A phenylalanine flanked by acidic residues stood in a loop of the target, a DUF2442 domain-containing protein, at the site addressed by an 86-residue minibinder. All structures and changes in binding described here came from computation, and none was measured.

Target sequence: MYPSVIKVTAETDYQIVVEFDNKESGILDLKPYLTVGVFRKLADPAVFNTVKVSFDTVEWANGVDLDPEFIYDKCIKKQSGQRLEGGVSLS

Starting binder: SIDLILKSLDEMSMNEVIEIVEDIVKNMDLSRKEVNKLRGKFRKLMRRNEKEIKSDPELKKRAIEAGRAIFRYARKKGWGPFFDNQ

The two are predicted to dock like this:
């Protein structure tokens, strides 16, 4: 159904780069969520940079995690060196 | 109460934990706070049993599906992709 996250890297400006088990990758901007509840603690770069893969999604050292379907739906897909057409992945 | 159920999970196998989590999200009317507790507890138990889960592809698949069922419950309630919103 939804692909699982298999790799994550913290990037600048509160973005994460994610790779999925369907060979897609993308970037997710988390800035809009940093004012919401427990995600406020992610605004500290020392916490934000702790992100790691956790089974099918990502988690931070403070125990915060994300819905993997949200990650896939909201990330901007990128395919360096791939076709520029984009329509190949339509289902 | 969900607190008593969650405490009892500490003594169960990962297979039993998965079944109970799925039963909870199917049959109980949970508050946002209770869903957050359930998610946190389930992930702690997954971490504790990580070696077993990694060595058993069927168990891993079932654990992932149970974790996603918790997220789907929150989504049906109109709660966001992030728990612990207090």
């Amino acid at each position: 159904m939804y692909p699982s996250v298999i790799k994550v890297t913290a990037e600048t400006d509160y973005q994460i780069v994610v790779e999925f088990d369907n060979k897609e990758s993308g970037i997710l901007d988390l800035k809009p969520y940093l004012t919401v509840g427990v995600f406020r603690k992610l605004a500290d770069p020392a916490v934000f940079n702790t992100v790691k893969v956790s089974f099918d999604t990502v988690e931070w050292a403070n125990g915060v995690d994300l819905d993997p379907e949200f990650i896939y739906d909201k990330c901007i897909k990128k395919q360096s060196g791939q076709r520029l057409e984009g329509g190949v992945s339509l289902s | 109460s969900i607190d008593l159920i969650l405490k009892s999970l500490d003594e169960m196998s990962m297979n039993e934990v998965i079944e109970i989590v799925e039963d909870i999200v199917k049959n109980m009317d949970l508050s946002r706070k209770e869903v957050n507790k359930l998610r946190g507890k389930f992930r702690k138990l997954m971490r504790r049993n990580e070696k077993e889960i990694k060595s058993d592809p069927e168990l891993k698949k079932r654990a992932i599906e149970a974790g996603r069922a918790i997220f789907r419950y929150a989504r049906k309630k109109g709660w966001g992709p992030f728990f612990d919103n207090q």

Each mutant was made from, and compared with, the best design so far, called the incumbent. All mutations were in the binder.

The first mutant combined R43->S in helix 3 with I64->R in helix 4. R43 had formed salt bridges with target E59 and D65, and I64 had rested against target D56. Computed binding hardly moved. Both new residues only grazed the target, while binder R68 gained a hydrogen bond to the backbone of target P3, possibly offsetting the lost bridges.

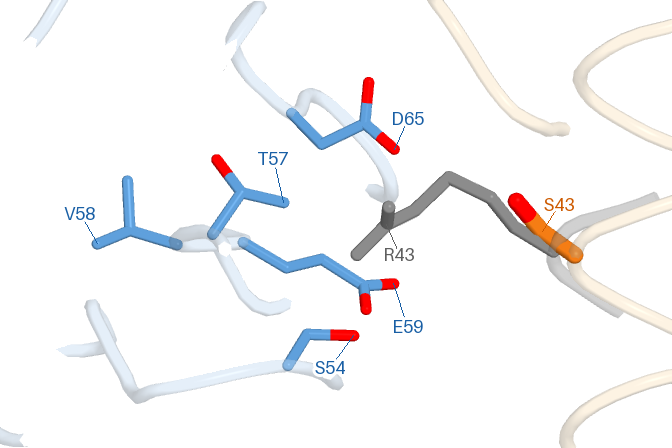
R43->S near target E59 and D65, with the old side chain gray, the new one orange and target residues blue. In every panel, a dashed line is a polar contact in that particular model; only those that persist from model to model count as bonds in the text.

I53->K was paired with R68->H. I53, in helix 3, had touched target F55. R68, in helix 4, had bridged to target D56, hydrogen-bonded to S4 and the Y2 backbone, and leaned on P68. This mutant scored below the incumbent. K53 made no lasting contact, and H68 hydrogen-bonded to target Y2 and D56 without a salt bridge. Binder R72 also lost its bridge to target E69. Either mutation could have been responsible.

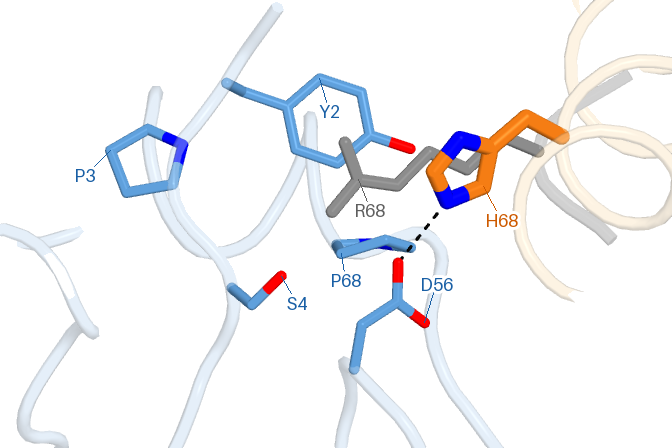
R68->H beside target Y2, S4 and D56.

R68->F alone put an aromatic ring in place of the arginine that engaged target Y2, S4, D56 and P68. Computed binding went down sharply, and the complex could not be modelled reliably. Phenylalanine has neither charge nor side-chain hydrogen-bond donors, which probably suited this polar site poorly.

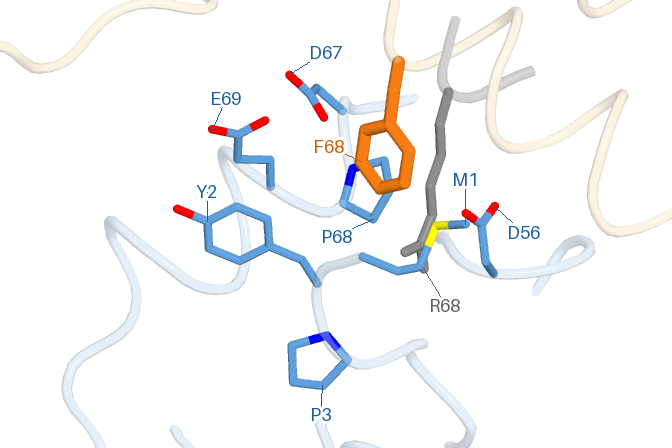
R68->F among target Y2, D56 and P68.

In the binder's C-terminal loop, P81->M replaced a proline that touched target F70 and shared a backbone hydrogen bond with target D67. The mutation was computed to be neutral. M81 kept the F70 contact without the hydrogen bond, suggesting that this bond was dispensable here.

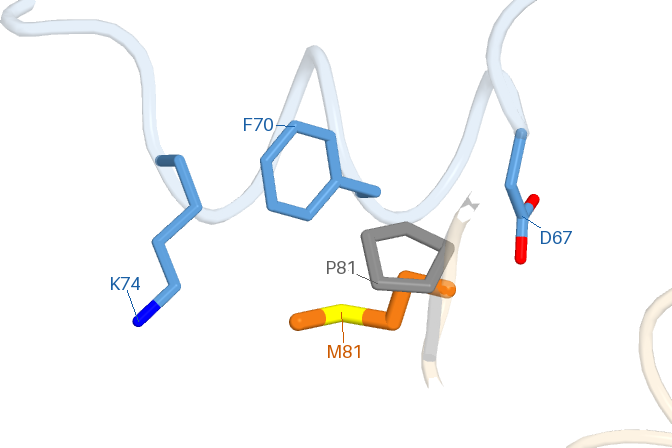
P81->M near target D67 and F70.

R43->K changed the basic residue bridging target E59 and D65. Computed binding went up, and this mutant became the incumbent. K43 preserved the bridges and added a hydrogen bond to the backbone of target G63. Its compact charged tip may have fitted between the carboxylates more comfortably than arginine's.

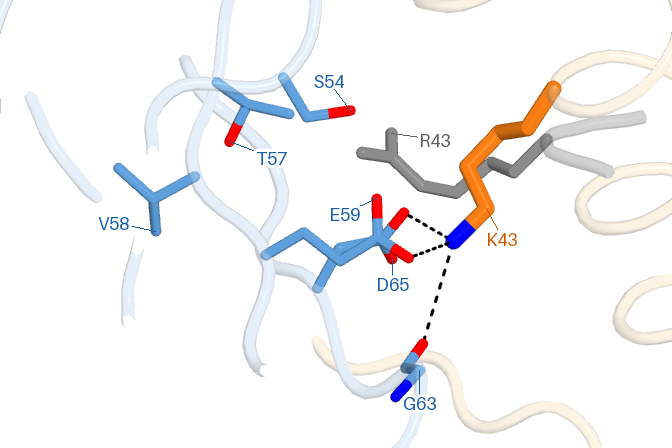
R43->K with target E59, G63 and D65.

R39->P and R68->P replaced a helix 3 arginine paired with target D65 and the helix 4 arginine engaging target Y2, S4 and D56. The pair was computed to be highly unfavorable. No trustworthy bound arrangement emerged. Besides removing charges, the prolines may have disrupted their helices, since proline cannot donate a backbone hydrogen bond.

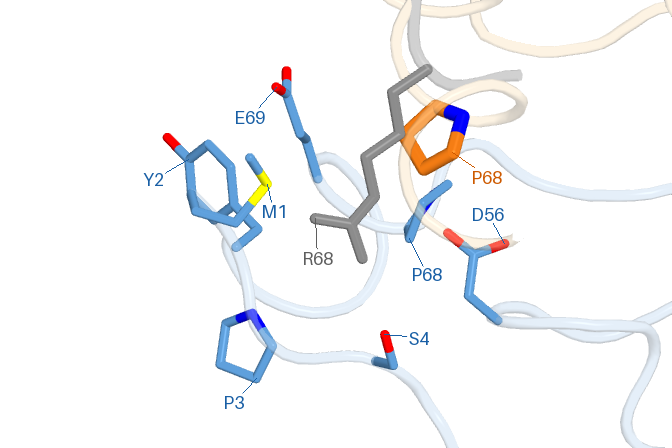
R68->P near target Y2, S4 and D56.

K43->L exchanged the lysine contacting target E59, G63 and D65 for a hydrophobic residue. Computed binding went down. L43 merely brushed that patch, and binder E65 lost contact with target M1. A nonpolar group probably offered the carboxylates nothing in return for crowding their water.

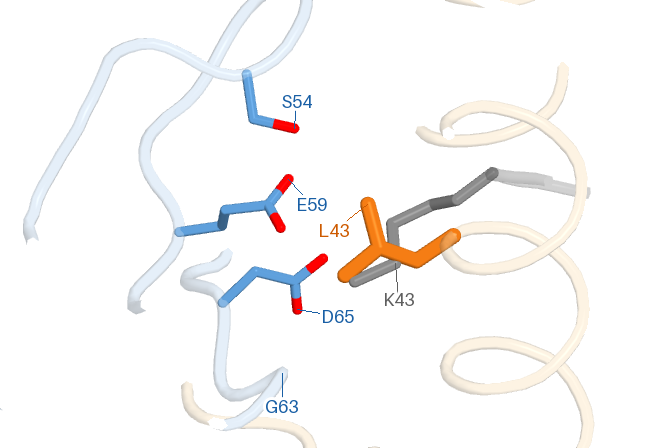
K43->L beside target S54, E59, G63 and D65.

Q86->T altered the binder's terminal residue, which had lain at the edge of contact with target K41. The mutant scored level with the incumbent. T86 was equally peripheral, which likely explained the indifference.

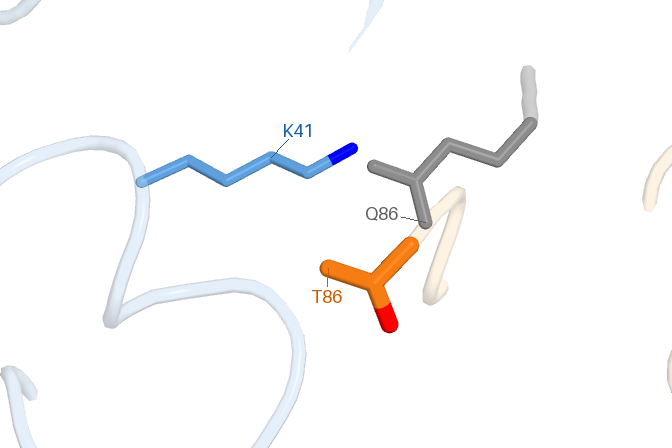
Q86->T near target K41, with the old binder superimposed on the new pose.

F82->L shortened a loop side chain that rested on target F39. Computed binding was essentially unchanged. L82 lay against target V38 and F39, so an aliphatic group apparently served this hydrophobic spot as well as a ring.

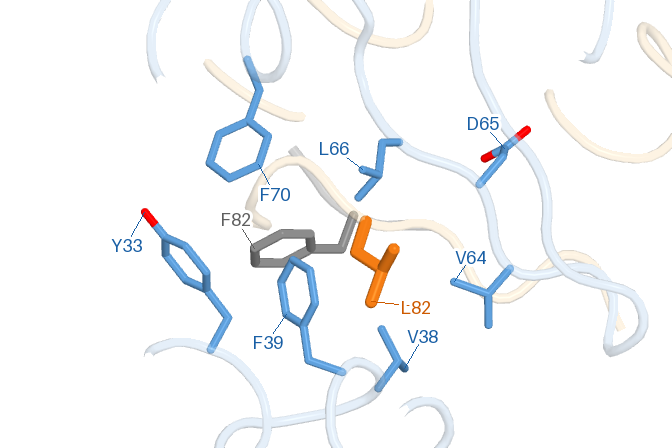
F82->L among target Y33, V38 and F39.

R39->H and R47->I, both in helix 3, replaced arginines salt-bridged to target D65 and E59, respectively. The mutant scored above the incumbent and succeeded it. H39 hydrogen-bonded to target D65, and I47 lightly touched target F55. Binder K43 traded its hydrogen bond with target G63 for one with S54, while binder N85 took up the G63 backbone. Less crowding of positive charge around K43 may have helped, but neither mutation was tested alone.

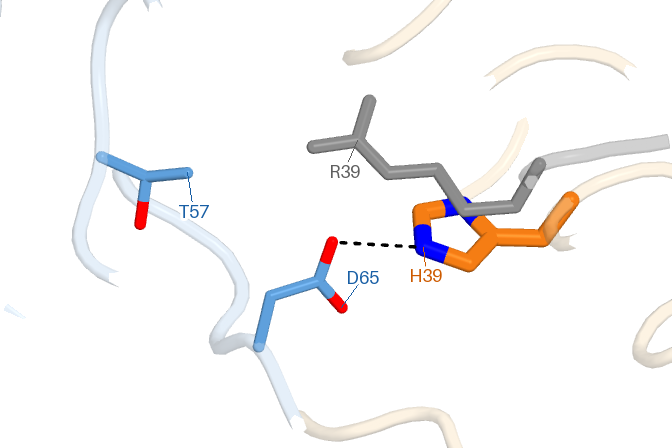
R39->H beside target T57 and D65.

I64->Y was combined with D84->A in the loop. I64 had contacted target D56, and D84 had contacted target V38. The combination was computed to be favorable and was carried forward. Y64 spanned target F55 and D56, whereas A84 had no persistent partner. The broader aromatic surface, the removal of an acid near an acidic target, or both could have accounted for the gain.

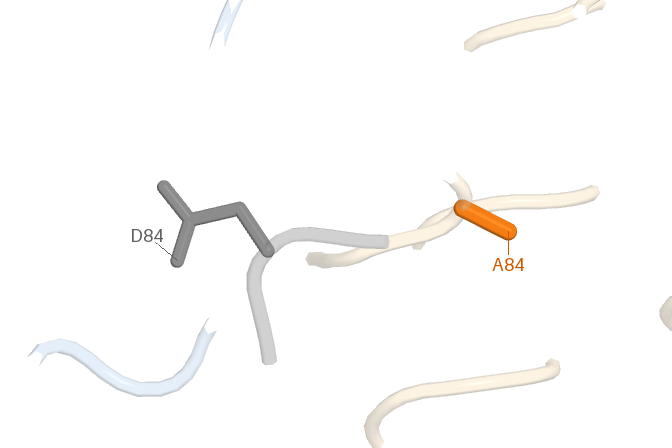
D84->A, with the old binder superimposed on the new pose and no target residue close enough to draw.

R68->V came with P81->Y. R68 had held its polar bonds to target Y2, S4 and D56, and P81 its backbone bond to target D67. Computed binding went down steeply. V68 touched only target E69, while Y81 kept the backbone bond and reached target F70. Loss of the arginine's network was the likelier cause, given the earlier result with R68->F alone.

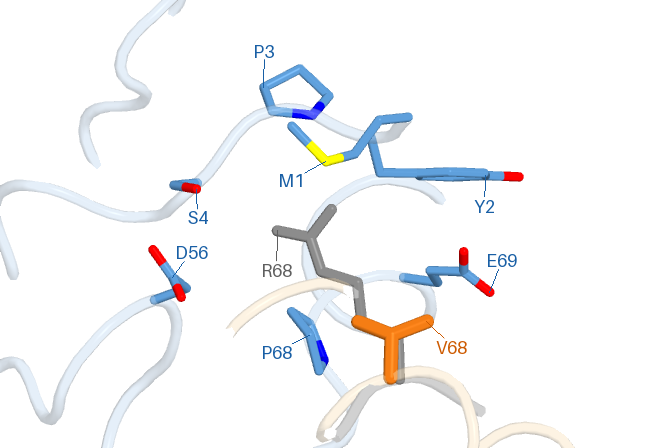
R68->V near target Y2, D56 and E69.

F83->M and A84->H changed neighboring loop residues, of which the first had skimmed target D65 and the second had lacked a stable contact. Computed binding stayed about the same. M83 formed a backbone hydrogen bond with target D65, and H84 settled against target V38, G63 and V64 while bonding to the N62 backbone. These added contacts did not explain the flat result.

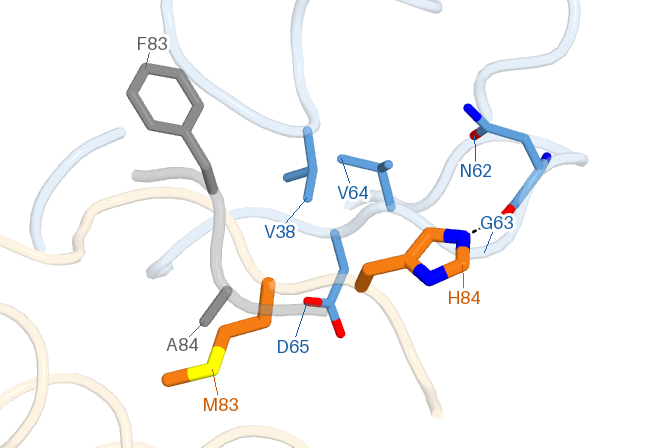
F83->M and A84->H near target V38, N62 and D65, with the old binder superimposed on the new pose.

K43->N and R75->K involved separate acidic patches, as K43 had bridged target E59 and D65, and R75, in helix 4, target D67 and E69. The mutant scored on a par with the incumbent. Yet N43 only grazed target F55, and K75 found no regular partner. The contacts did not account for this tolerance, although exposed salt bridges often contribute little net energy.

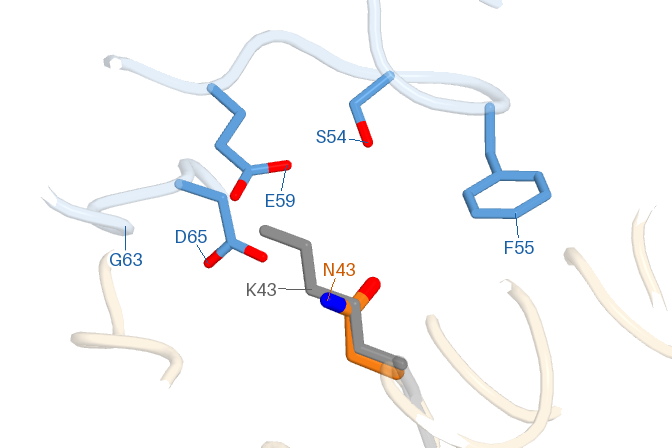
K43->N with target F55, E59 and D65.

Y64->R and F83->W replaced the tyrosine lying across target F55 and D56 and the phenylalanine just reaching target D65. Together they were computed to be unfavorable. R64 retained only the D56 contact, and W83 made a backbone hydrogen bond with target D65. Lost aromatic packing on target F55 was a plausible cause, though the mutations were not separated.

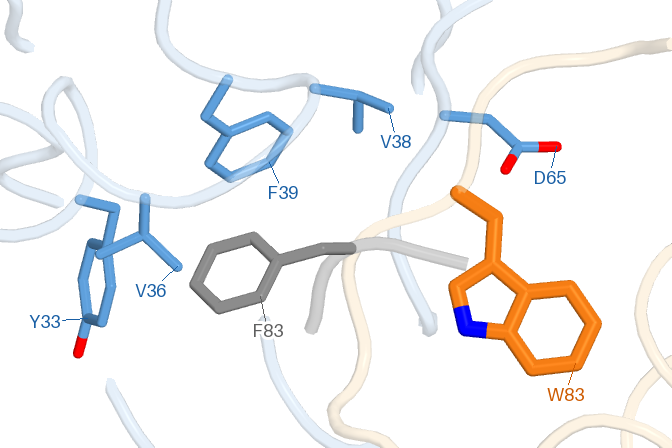
F83->W among target Y33, V38, F39 and D65.

F71->K and R72->H were adjacent in helix 4. F71 had covered target L66, D67 and P68, and R72 had paired with target E69. This mutant scored far below the incumbent. K71 bridged to target D65 and bonded to the L66 backbone but left P68, and H72 held target E69 by a hydrogen bond in place of the salt bridge. The new polar contacts apparently could not replace the ring's packing, the arginine's charge, or both.

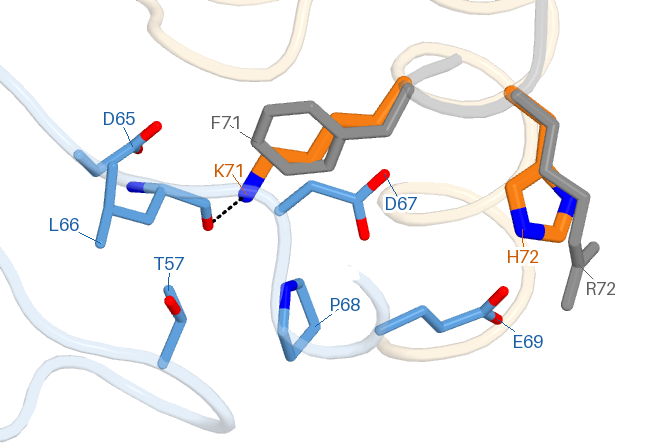
F71->K and R72->H along target D65 to E69.

R68->W placed an indole where arginine had bonded to target Y2, S4 and D56 and touched P68 and E69. Computed binding went down by a wide margin. W68 lay against target M1, Y2 and P68 and hydrogen-bonded to D56, but the salt bridge and the bonds to Y2 and S4 were gone. Binder R75 also lost its bridge to target E69. Bulk seemed a poor substitute for arginine's charge and donors.

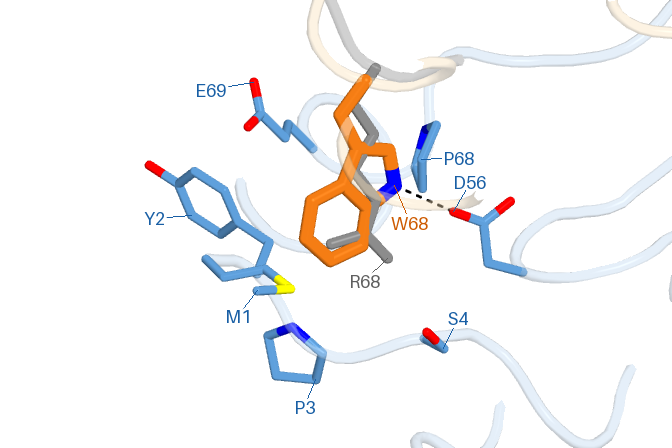
R68->W beside target M1, Y2, D56 and P68.

F71->D and P81->V replaced the ring over target L66, D67 and P68 and the proline bonded to the D67 backbone. The result was computed to be strongly unfavorable, and the binder could not be placed with confidence. Exchanging the ring for a carboxylate near target D65 and D67 probably added repulsion to lost packing, although V81 may have contributed.

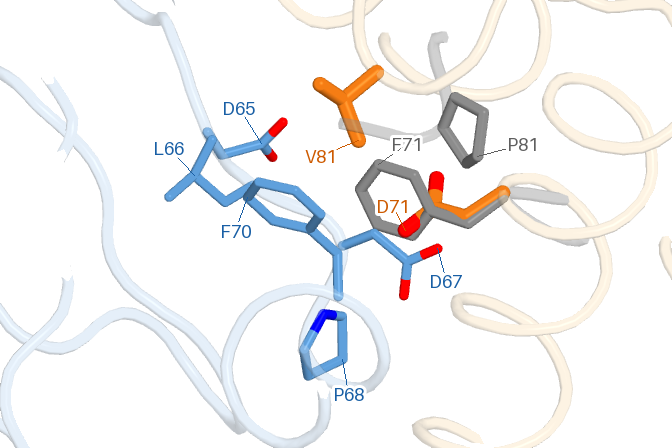
F71->D and P81->V near target D67, P68 and F70, with the mutant superimposed on the earlier design's pose.

The best design overall carried R39->H, R43->K, R47->I, I64->Y and D84->A. It scored far above the start, and its interface was predicted with confidence.

Final binder: SIDLILKSLDEMSMNEVIEIVEDIVKNMDLSRKEVNKLHGKFKKLMIRNEKEIKSDPELKKRAYEAGRAIFRYARKKGWGPFFANQ

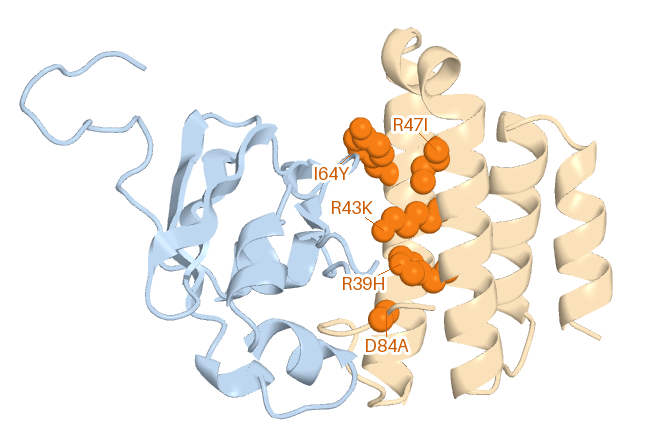
The final complex, with the target pale blue, the binder pale orange and side chains that differ from the start as orange spheres.

The predictions favored a binder anchored by helix 4. The clearest preference was for arginine at binder position 68, pairing with target D56 and hydrogen-bonding to Y2 and S4, since every mutant lacking it scored lower. They also favored keeping binder F71 over target L66 to P68, R72 against target E69, and Y64 across target F55 and D56, although that evidence came from paired mutations. In helix 3, the preferred design set M46, I47 and E50 against target F55, K43 between target E59 and D65, and H39 beside D65. Lysine at position 43 scored above arginine and leucine, but small polar residues were tolerated there in double mutants. The binder's C-terminal loop accepted several substitutions, and extra contacts there brought no predicted gain by themselves. The predictions argued against replacing R68, putting a charge at position 71, using leucine at position 43, or introducing proline into the interface helices.